The nanobody studied here covers a patch of helices, strands and loops, mostly toward the C-terminal end of its target, a bacterial AMP nucleosidase. Every structure and outcome is computed, with each edit judged by how favorable the modelled interface looks rather than by experiment.

Target sequence: MKSFTYFSGAHSGNKPEYLEAARKVGTYLGQKGCFTKYGGSRTGLMGEFCFSYLKAQKEHSNSGKIVGILPQKYFSVNNPDKIGIEYIVTETLSERKNLLIKDVDAFLVMPGGTGTMDEIYEIIETDYLPADRDPTIKDYSIRPIFILNLFGYYDSTKAQLDHMITEGFLIPKKVESLFFYDTIEDYIAALDRFLES

Starting nanobody: DVQLVESGGGVVQPGGSLRLSCVASGYFFSLYDMGWYRQAPGKEREKVAHITALGSTDYADSAKGRFTISRDESKNTVYLQMNSLRPEDTAAYYCRARGGYGGPEYWGQGTLVTVSS

The predicted pose of the binder on its target:
């Protein structure tokens, strides 16, 4: 069974379709019972994803698990375990990001802010780093990053990546793992194909 | 990385049929958009057919109604079924894969199709 880390904003966005997409992806993964990591927030898209995962997992009585990863300063003060998931508590934001990226098969990216962008770029650099440092290394593992481009939310990111490539600061191979889908239906269809492979 | 190996080319009479195969390797075949291109002597390489990872197909006008692109996920293989072949279809046929955004295109070595009486 494939494992995932989910990245999105902790806010709800300005359209109900953002929350609806998070619910649909959460329901899908919870229904499949995939091991899942996420940033641990109970609000916005992150919260909707987590609650929908748990609801579907329980309805299907599978062995699926979702784990929240939070730094100590956000967990220790006001994070009651009211939803009954496992949390991993870290000392630093850098440690949290490392654990979110480590030891999963793929990434789910929904609309989000600069934290979400930071996470996407960290994955790219981490997965490609062995080949960057030593061109003779051909056996490196890159992991697909499934990005929901609802309402063209990530069109400006695409444009910036194109510009980096055109200006010679980014080689196309470093972004071959980015898969953009314009609708939640196409997004989930792509996940189905990935799970069947 | 991605490797593409074409087969199935050959010499056929006008009106005949051929099926081309392209076996792909790589981490993301199920997510790749695949295509067939061709290049006749002295001509530029041109698109023949395209199939997305999700199964949507698109054909050049010259191929519509005669050629069918398909994919088999269990074999990591893309096919081009070519029917009602014409001398104008004589070309080297190339398999092409493209995965993620902005990523490189991967090409096979080509397989030769000759349609002659």
């Amino acid at each position: 069974m494939k494992s995932f880390t989910y990245f999105s904003g902790a806010h709800s966005g300005n359209k109900p379709e953002y929350l609806e997409a998070a619910r649909k992806v959460g329901t899908y993964l919870g229904q499949k019972g995939c091991f899942t990591k996420y940033g641990g927030s109970r609000t916005g898209l992150m919260g909707e994803f987590c609650f929908s995962y748990l609801k579907a997992q329980k309805e299907h009585s599978n062995s699926g698990k979702i784990v929240g990863i939070l730094p100590q300063k956000y967990f220790s003060v006001n994070n009651p375990d009211k939803i009954g998931i496992e949390y991993i508590v870290t000392e630093t934001l850098s440690e949290r990001k490392n654990l979110l990226i480590k030891d999963v098969d793929a990434f789910l990216v929904m609309p989000g802010g600069t934290g979400t962008m930071d996470e996407i770029y960290e994955i790219i650099e981490t997965d490609y780093l062995p080949a960057d440092r030593d061109p003779t290394i051909k056996d490196y593992s890159i992991r697909p990053i499934f990005i929901l481009n609802l309402f063209g939310y990530y069109d400006s990111t695409k444009a910036q990546l194109d510009h980096m490539i055109t200006e010679g600061f980014l080689i196309p191979k470093k972004v071959e793992s980015l898969f953009f889908y314009d609708t939640i239906e196409d997004y989930i269809a792509a996940l189905d194909r990935f799970l069947e492979s | 990385d991605v490797q593409l190996v074409e087969s199935g080319g050959g010499v056929v009479q006008p009106g005949g049929s051929l099926r081309l195969s392209c076996v792909a390797s790589g981490y993301f075949f199920s997510l790749y958009d695949m295509g067939w291109y061709r290049q006749a002597p002295g001509k530029e390489r041109e698109k023949v057919a395209h199939i997305t990872a999700l199964g949507s197909t698109d054909y050049a006008d010259s191929a519509k109604g005669r050629f069918t692109i398909s994919r088999d996920e269990s074999k990591n293989t893309v096919y081009l079924q070519m029917n009602s072949l014409r001398p104008e279809d004589t070309a080297a046929y190339y398999c092409r894969a493209r995965g993620g955004y902005g990523g490189p295109e991967y090409w096979g070595q080509g397989t030769l199709v000759t349609v002659s009486s």

Numbering is sequential along each chain, not by an antibody scheme. Edits always refer to the binder, and each mutant is compared with the parent sequence, the best design up to that point. At the outset, the nanobody cannot be placed reliably on the target.

Q: What does p.Tyr101Phe + p.Gly103Asn do in CDR3?

A: The pair is predicted to be tolerated, with essentially no change. One edit removes a hydroxyl and the other adds an amide, but the binder's position stays uncertain, leaving no contacts to compare. Neither edit is kept.

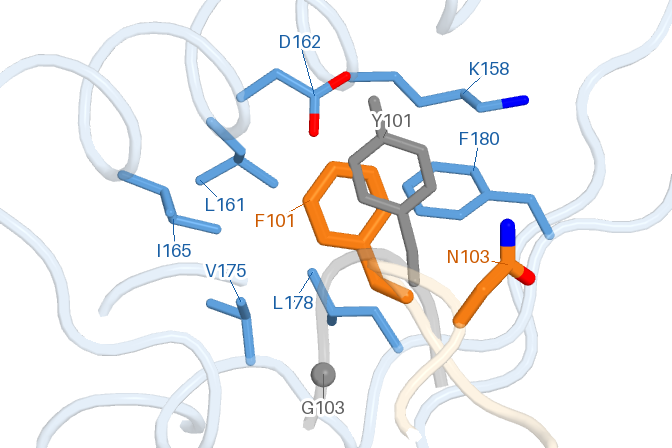
The p.Tyr101Phe + p.Gly103Asn mutant near target Lys158, Asp162 and Leu178, with old side chains gray, new ones orange and target residues blue. Dashes in these pictures mark polar contacts in a single prediction; only those that persist from model to model count as bonds in the text.

Q: How does p.Phe28His + p.Gly102Ile, in CDR1 and CDR3, compare?

A: Predicted affinity decreases. The ring at 28 becomes more polar and position 102 gains a branched hydrocarbon. Neither parent nor mutant docks convincingly, so contacts cannot explain the decline.

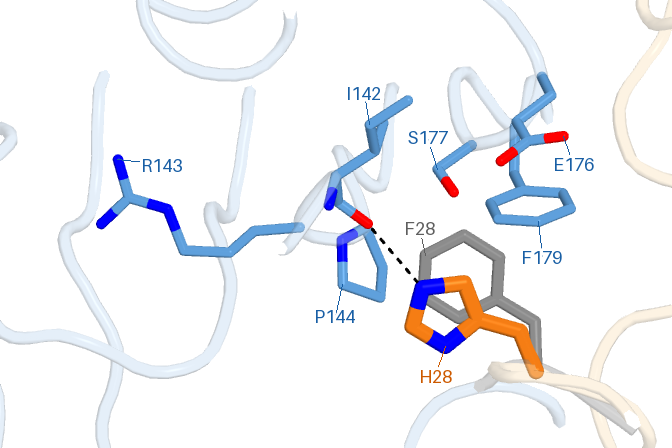
The p.Phe28His edit beside target Ile142, Pro144 and Phe179.

Q: What follows from p.Gly102Arg in CDR3?

A: This edit is predicted to be advantageous. A defined binding mode emerges, with binder Arg102 forming a salt bridge to target Asp162 and resting against target Ile165. Arginine probably suits this helix because it offers both a charged tip for the acid and an aliphatic stem for the hydrophobic neighbor. It joins the parent sequence.

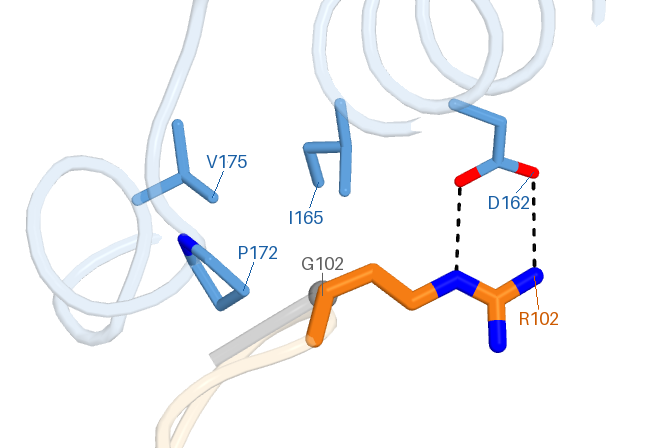
The p.Gly102Arg edit with target Asp162 and Ile165.

Q: How does CDR1 respond to p.Phe28Asp + p.Tyr32Ile?

A: Predicted affinity is lower, and the docking becomes unreliable. Binder Phe28 had lain against target Ile142, Pro144 and Phe194, while Tyr32 had no consistent partner. Placing a carboxylate on that nonpolar surface is the likelier cause, although the edits are not separated.

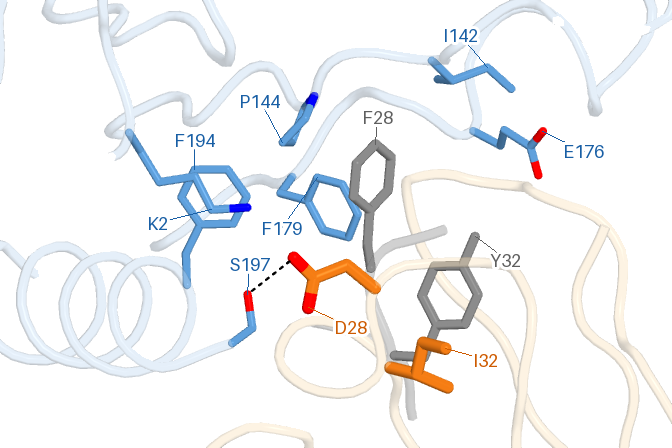
The p.Phe28Asp + p.Tyr32Ile mutant near target Ile142, Pro144, Phe179 and Phe194.

Q: What is the effect of p.Ser30Phe + p.Pro104Ala, in CDR1 and CDR3?

A: The result is a predicted loss, with no dependable placement. In the parent sequence, Ser30 sits against target Arg193, and Pro104 against target Lys173 and Glu176. A bulky ring may not fit where serine does, but this pair alone cannot show which edit is responsible.

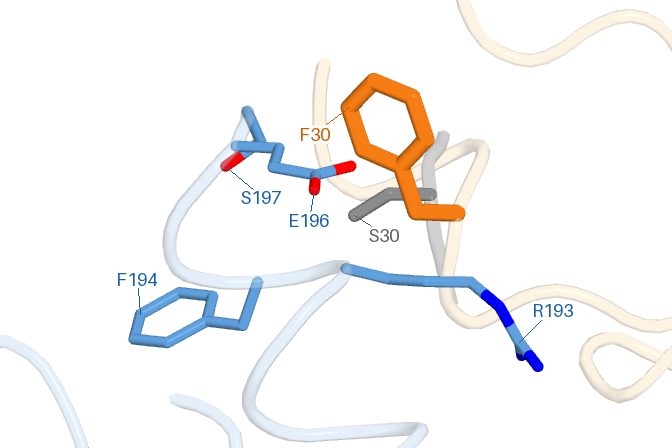
The p.Ser30Phe edit beside target Arg193, Phe194 and Ser197.

Q: How does p.Leu54Glu + p.Gly103Ala, in CDR2 and CDR3, fare?

A: Predicted affinity increases. Binder Leu54 had leaned on target Asp186, Ala189 and Ala190, whereas Glu54 forms a salt bridge with target Arg193. That arginine gives up its bridge to framework Glu73, escapes the nearby positive charge of binder Arg71, and gains a hydrogen bond with the binder backbone at Ser30. Ala103 meets target Glu176, which glycine only grazed. Better charge pairing plausibly contributes, and both edits are carried forward.

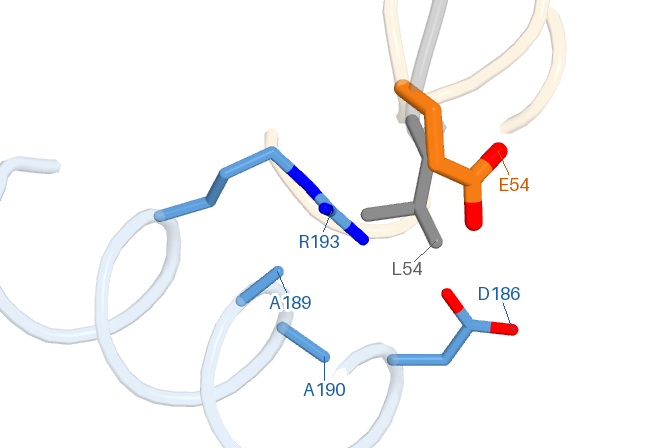
The p.Leu54Glu edit with target Asp186, Ala189, Ala190 and Arg193.

Q: What happens with p.Phe28Gln + p.Gly99Ser, in CDR1 and CDR3?

A: The mutant is predicted to bind much more weakly, and its orientation is no longer clear. Binder Phe28 had covered target Ile142, Arg143, Pro144 and Phe179, and Gly99 had just brushed that same phenylalanine. Every polar replacement so far at 28 accompanies a decline, suggesting a need for a hydrophobic ring, though each comes with a second edit.

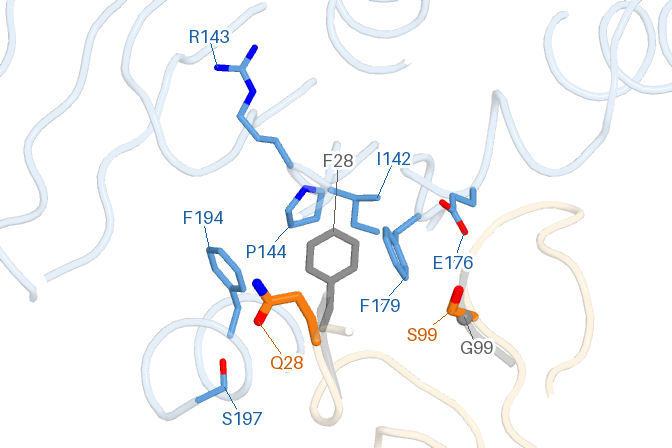
The p.Phe28Gln + p.Gly99Ser mutant near target Ile142, Arg143, Pro144 and Phe179.

Q: What about p.Ala103Gly + p.Pro104Ala, at neighboring CDR3 positions?

A: This brings a predicted gain. The restored Gly103 has no lasting partner, but Ala104 takes over the contact with target Glu176, leaving proline's contact with target Lys173 behind. Binder Tyr27 now reaches target Pro144 and Phe194, and Tyr32 reaches target Phe179, while hydrogen bonds from binder residues 30, 100 and 101 to the target backbone are lost. A more flexible CDR3 may let CDR1 settle better. Both edits enter the parent sequence, which also points to Phe30 as the likelier problem in the earlier mutant containing Ala104.

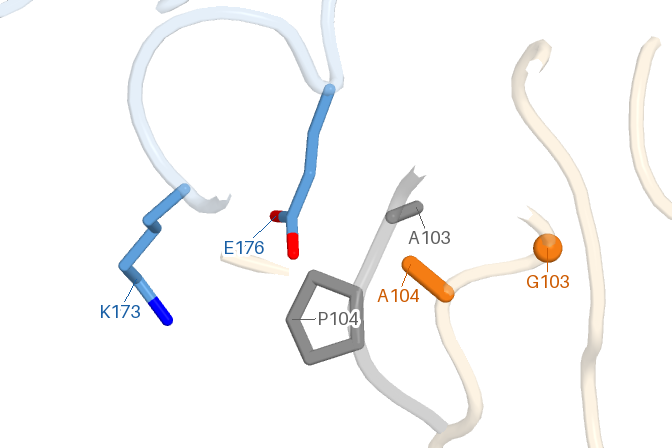
The p.Ala103Gly + p.Pro104Ala mutant with target Lys173 and Glu176.

Q: Where does p.Ser30Asn + p.Arg102Met, in CDR1 and CDR3, leave the design?

A: Predicted affinity decreases sharply, and the binding mode dissolves into uncertainty. Binder Ser30 had hydrogen-bonded through its backbone to target Arg193, and also to the backbone of target Phe194. Methionine at 102 could still lie along target Ile165 but cannot form the salt bridge to target Asp162. Either edit could account for the decline.

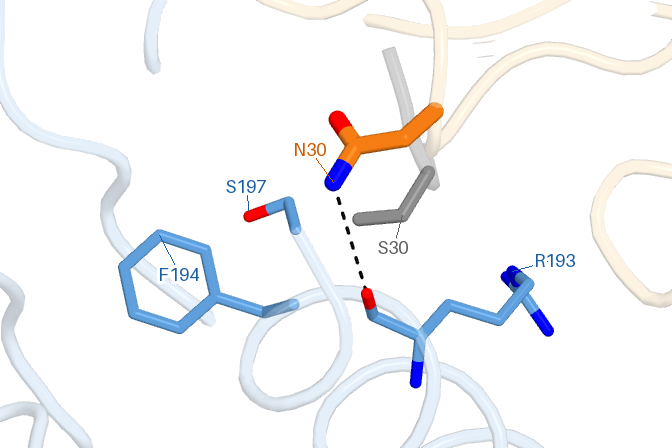
The p.Ser30Asn edit beside target Arg193, Phe194 and Ser197.

Q: What does p.Glu54Gly do in CDR2?

A: It is predicted to be severely damaging. In this parent sequence Glu54 only skims target Arg193, as does the glycine, so direct contacts explain little. Elsewhere, binder Tyr27 leaves target Pro144 and Phe194, and Glu73 leaves target Glu196, although Tyr101 regains a hydrogen bond to the backbone of target Lys158. The negative charge may help position the binder even without a close salt bridge.

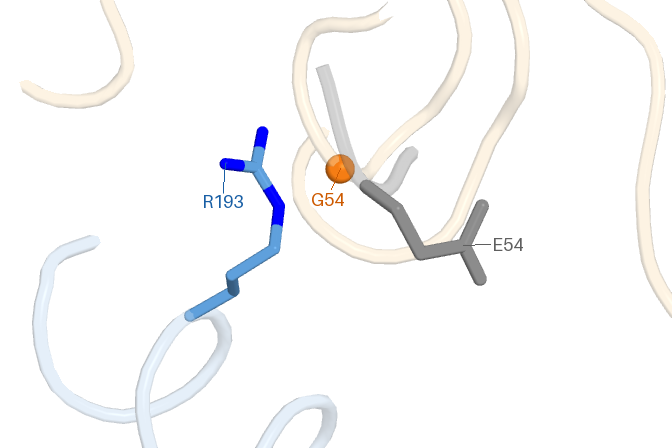
The p.Glu54Gly edit with target Arg193.

Q: How does the CDR3 mutant p.Gly100Pro perform?

A: Predicted affinity is far lower. Glycine had lightly touched target Glu176, Leu178 and Phe179, and proline presses against Phe179. Other contacts shift: binder Leu31 trades target Pro144 for Ala190, Glu54 moves closer to target Arg193, and Ala104 and Glu73 lose target Glu176 and Glu196, respectively. The loop may need glycine's small size or backbone freedom to lie along this target strand.

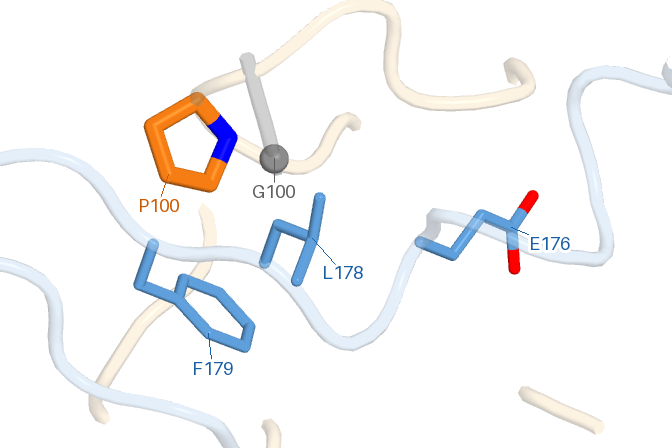
The p.Gly100Pro edit with target Glu176, Leu178 and Phe179.

Q: What comes of p.Ser30Asp in CDR1?

A: There is a large predicted loss, and the binder can no longer be located with confidence. An acid might seem a good match for target Arg193, but binder residue 30 bonds to it through the backbone. Serine also bonds to the backbone of target Phe194, where a larger, charged group probably fits poorly.

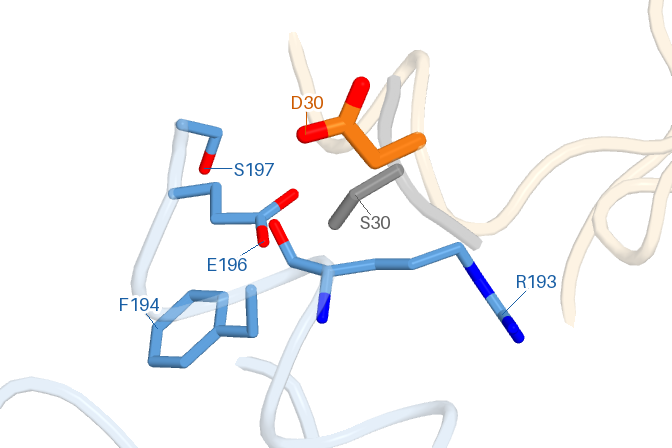
The p.Ser30Asp edit near target Arg193, Phe194, Glu196 and Ser197.

Q: And p.Ser30Gln, at the same position?

A: Predicted affinity falls steeply, though the complex remains defined. Binder Gln30 keeps the backbone hydrogen bond to target Arg193 and reaches target Ser197, but loses serine's bond to target Phe194. Binder Leu31 picks up target Ala190, while Glu73 and Ala104 lose their contacts. Since this side chain is neutral, size looks like a shared problem for the replacements tried here.

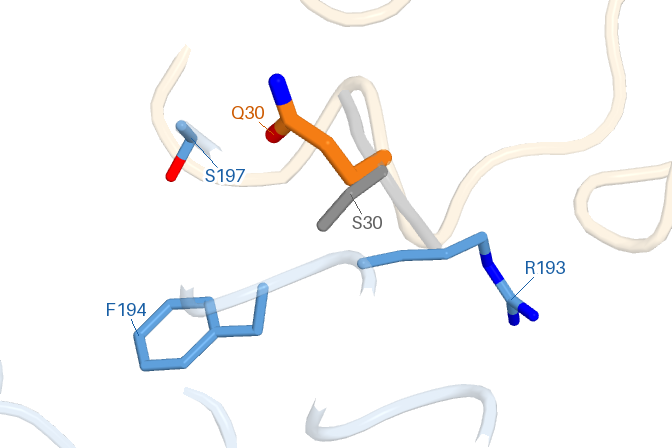
The p.Ser30Gln edit with target Arg193, Phe194 and Ser197.

Q: What is the outcome of p.Tyr27Arg + p.Leu31Val in CDR1?

A: The pair is predicted to be strongly damaging. Binder Arg27 hydrogen-bonds to target Ser141 and the backbone of target Asp105, and lies against target Arg143 and Pro144, but gives up tyrosine's contact with target Phe194. The shorter Val31 retains target Phe146 and Phe179 but no longer reaches Pro144. Binder Tyr32 and Ala104 also disengage. The new polar bonds apparently fail to offset reduced hydrophobic coverage.

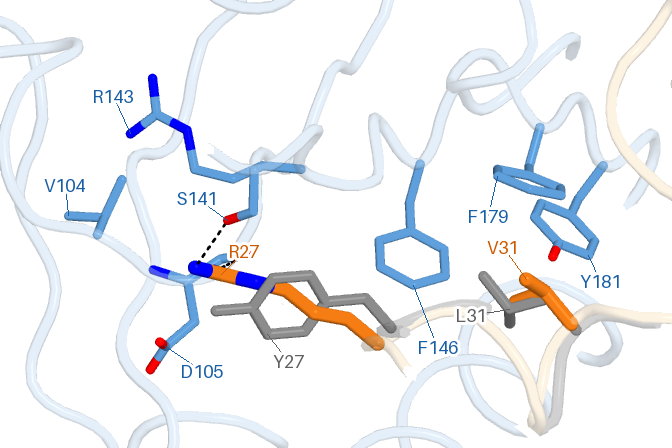
The p.Tyr27Arg + p.Leu31Val mutant with target Asp105, Ser141, Arg143, Phe146 and Phe179.

Q: What does p.Ser30Pro + p.Tyr32Met do to CDR1?

A: This mutant is predicted to bind much more tightly. Binder Pro30 preserves the backbone hydrogen bond to target Arg193 and nestles against Arg193, Phe194 and Ser197, so serine's hydroxyl proves dispensable here. Met32 replaces tyrosine against target Phe179. Binder Phe28 adds a contact with target Glu176, Leu31 reaches target Ala190, and framework Asn76 hydrogen-bonds to target Ser197. Compact proline may hold the loop in a favorable shape, but its contribution cannot be separated from methionine's. Both are retained.

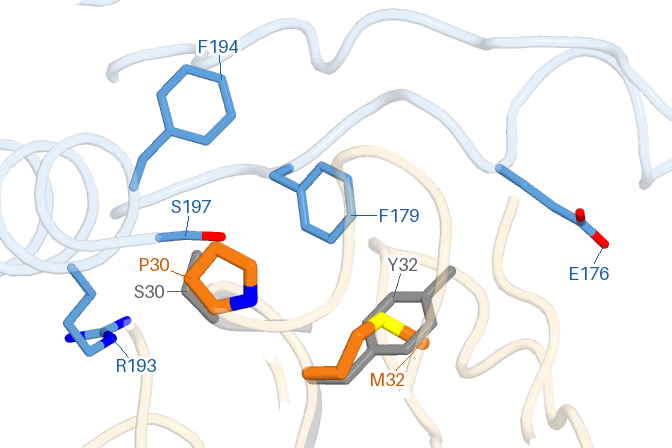
The p.Ser30Pro + p.Tyr32Met mutant with target Phe179, Arg193, Phe194 and Ser197.

Q: How does p.Tyr27Phe + p.Glu54Gly, in CDR1 and CDR2, turn out?

A: A major predicted loss results. Binder Tyr27 had hydrogen-bonded to target Asp105 and touched target Lys2, Ser141, Arg143, Pro144 and Phe194, whereas Phe27 holds none of these consistently. Gly54 forfeits the salt bridge to target Arg193, and binder Pro30, Glu73 and Asn76 lose contacts at the target's C-terminal end. The hydroxyl may anchor the ring, but p.Glu54Gly was already very costly alone.

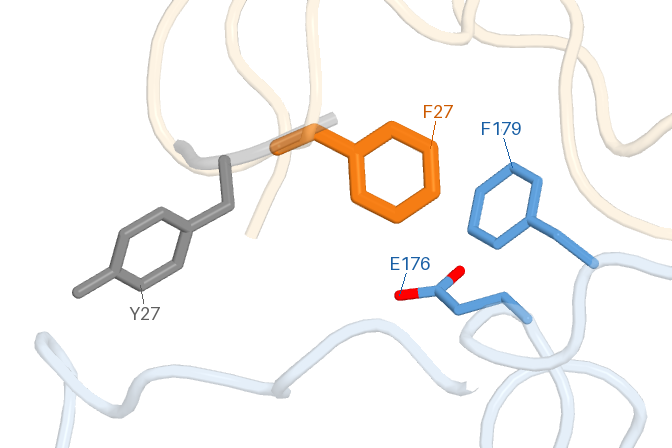
The p.Tyr27Phe edit near target Glu176 and Phe179, with the old binder laid onto the new pose.

Q: What is predicted for p.Pro30Ile + p.Gly100Ile, in CDR1 and CDR3?

A: Predicted affinity is much lower, and no trustworthy complex forms. Binder Pro30 had fitted against target Arg193, Phe194 and Ser197, while Gly100 lay lightly along target Glu176, Leu178 and Phe179. Both sites have fared poorly with larger residues before, so either branched side chain could be responsible.

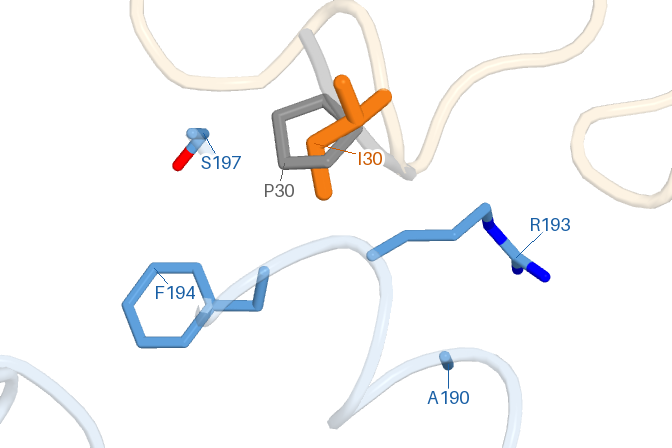
The p.Pro30Ile edit near target Ala190, Arg193, Phe194 and Ser197.

The best design overall carries p.Ser30Pro + p.Tyr32Met + p.Leu54Glu + p.Gly102Arg + p.Pro104Ala. Its predicted affinity is far higher than that of the starting nanobody, and its interface is modelled with confidence.

Final nanobody: DVQLVESGGGVVQPGGSLRLSCVASGYFFPLMDMGWYRQAPGKEREKVAHITAEGSTDYADSAKGRFTISRDESKNTVYLQMNSLRPEDTAAYYCRARGGYRGAEYWGQGTLVTVSS

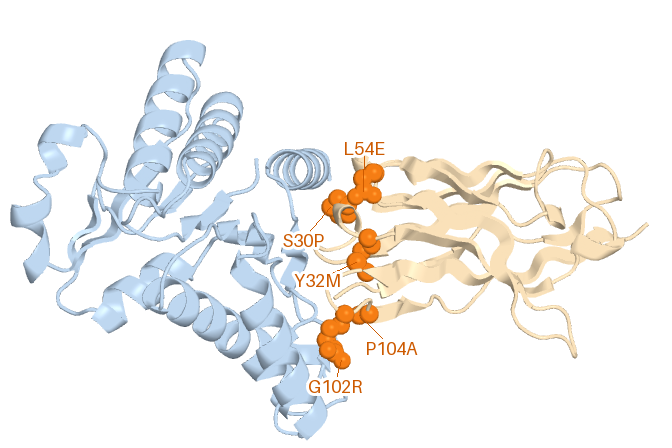
The whole final complex, with the target pale blue, the binder pale orange and side chains that differ from the start as orange spheres.

Against this target, the predictions favor hydrophobic coverage flanked by complementary charges. Binder Tyr27, Phe28, Leu31 and Met32 cover target Ile142, Pro144, Phe146, Phe179 and Phe194, with the tyrosine also hydrogen-bonding to target Asp105. On one side, binder Arg102 pairs with target Asp162, while Tyr101 lies among target Leu161, Val175 and Phe180 and bonds backbone to backbone with target Leu178. On the other, binder Glu54 pairs with target Arg193.

The models also prefer a compact residue at binder position 30, proline or serine, and glycine at 100, with Gly103 and Ala104 doing well together. They disfavor larger or acidic side chains at 30, proline at 100 and removal of the acid at 54. On the weaker evidence of paired edits, they also argue against polar residues at 28, replacing Tyr27, shortening Leu31, adding bulk at 100 and neutralizing Arg102.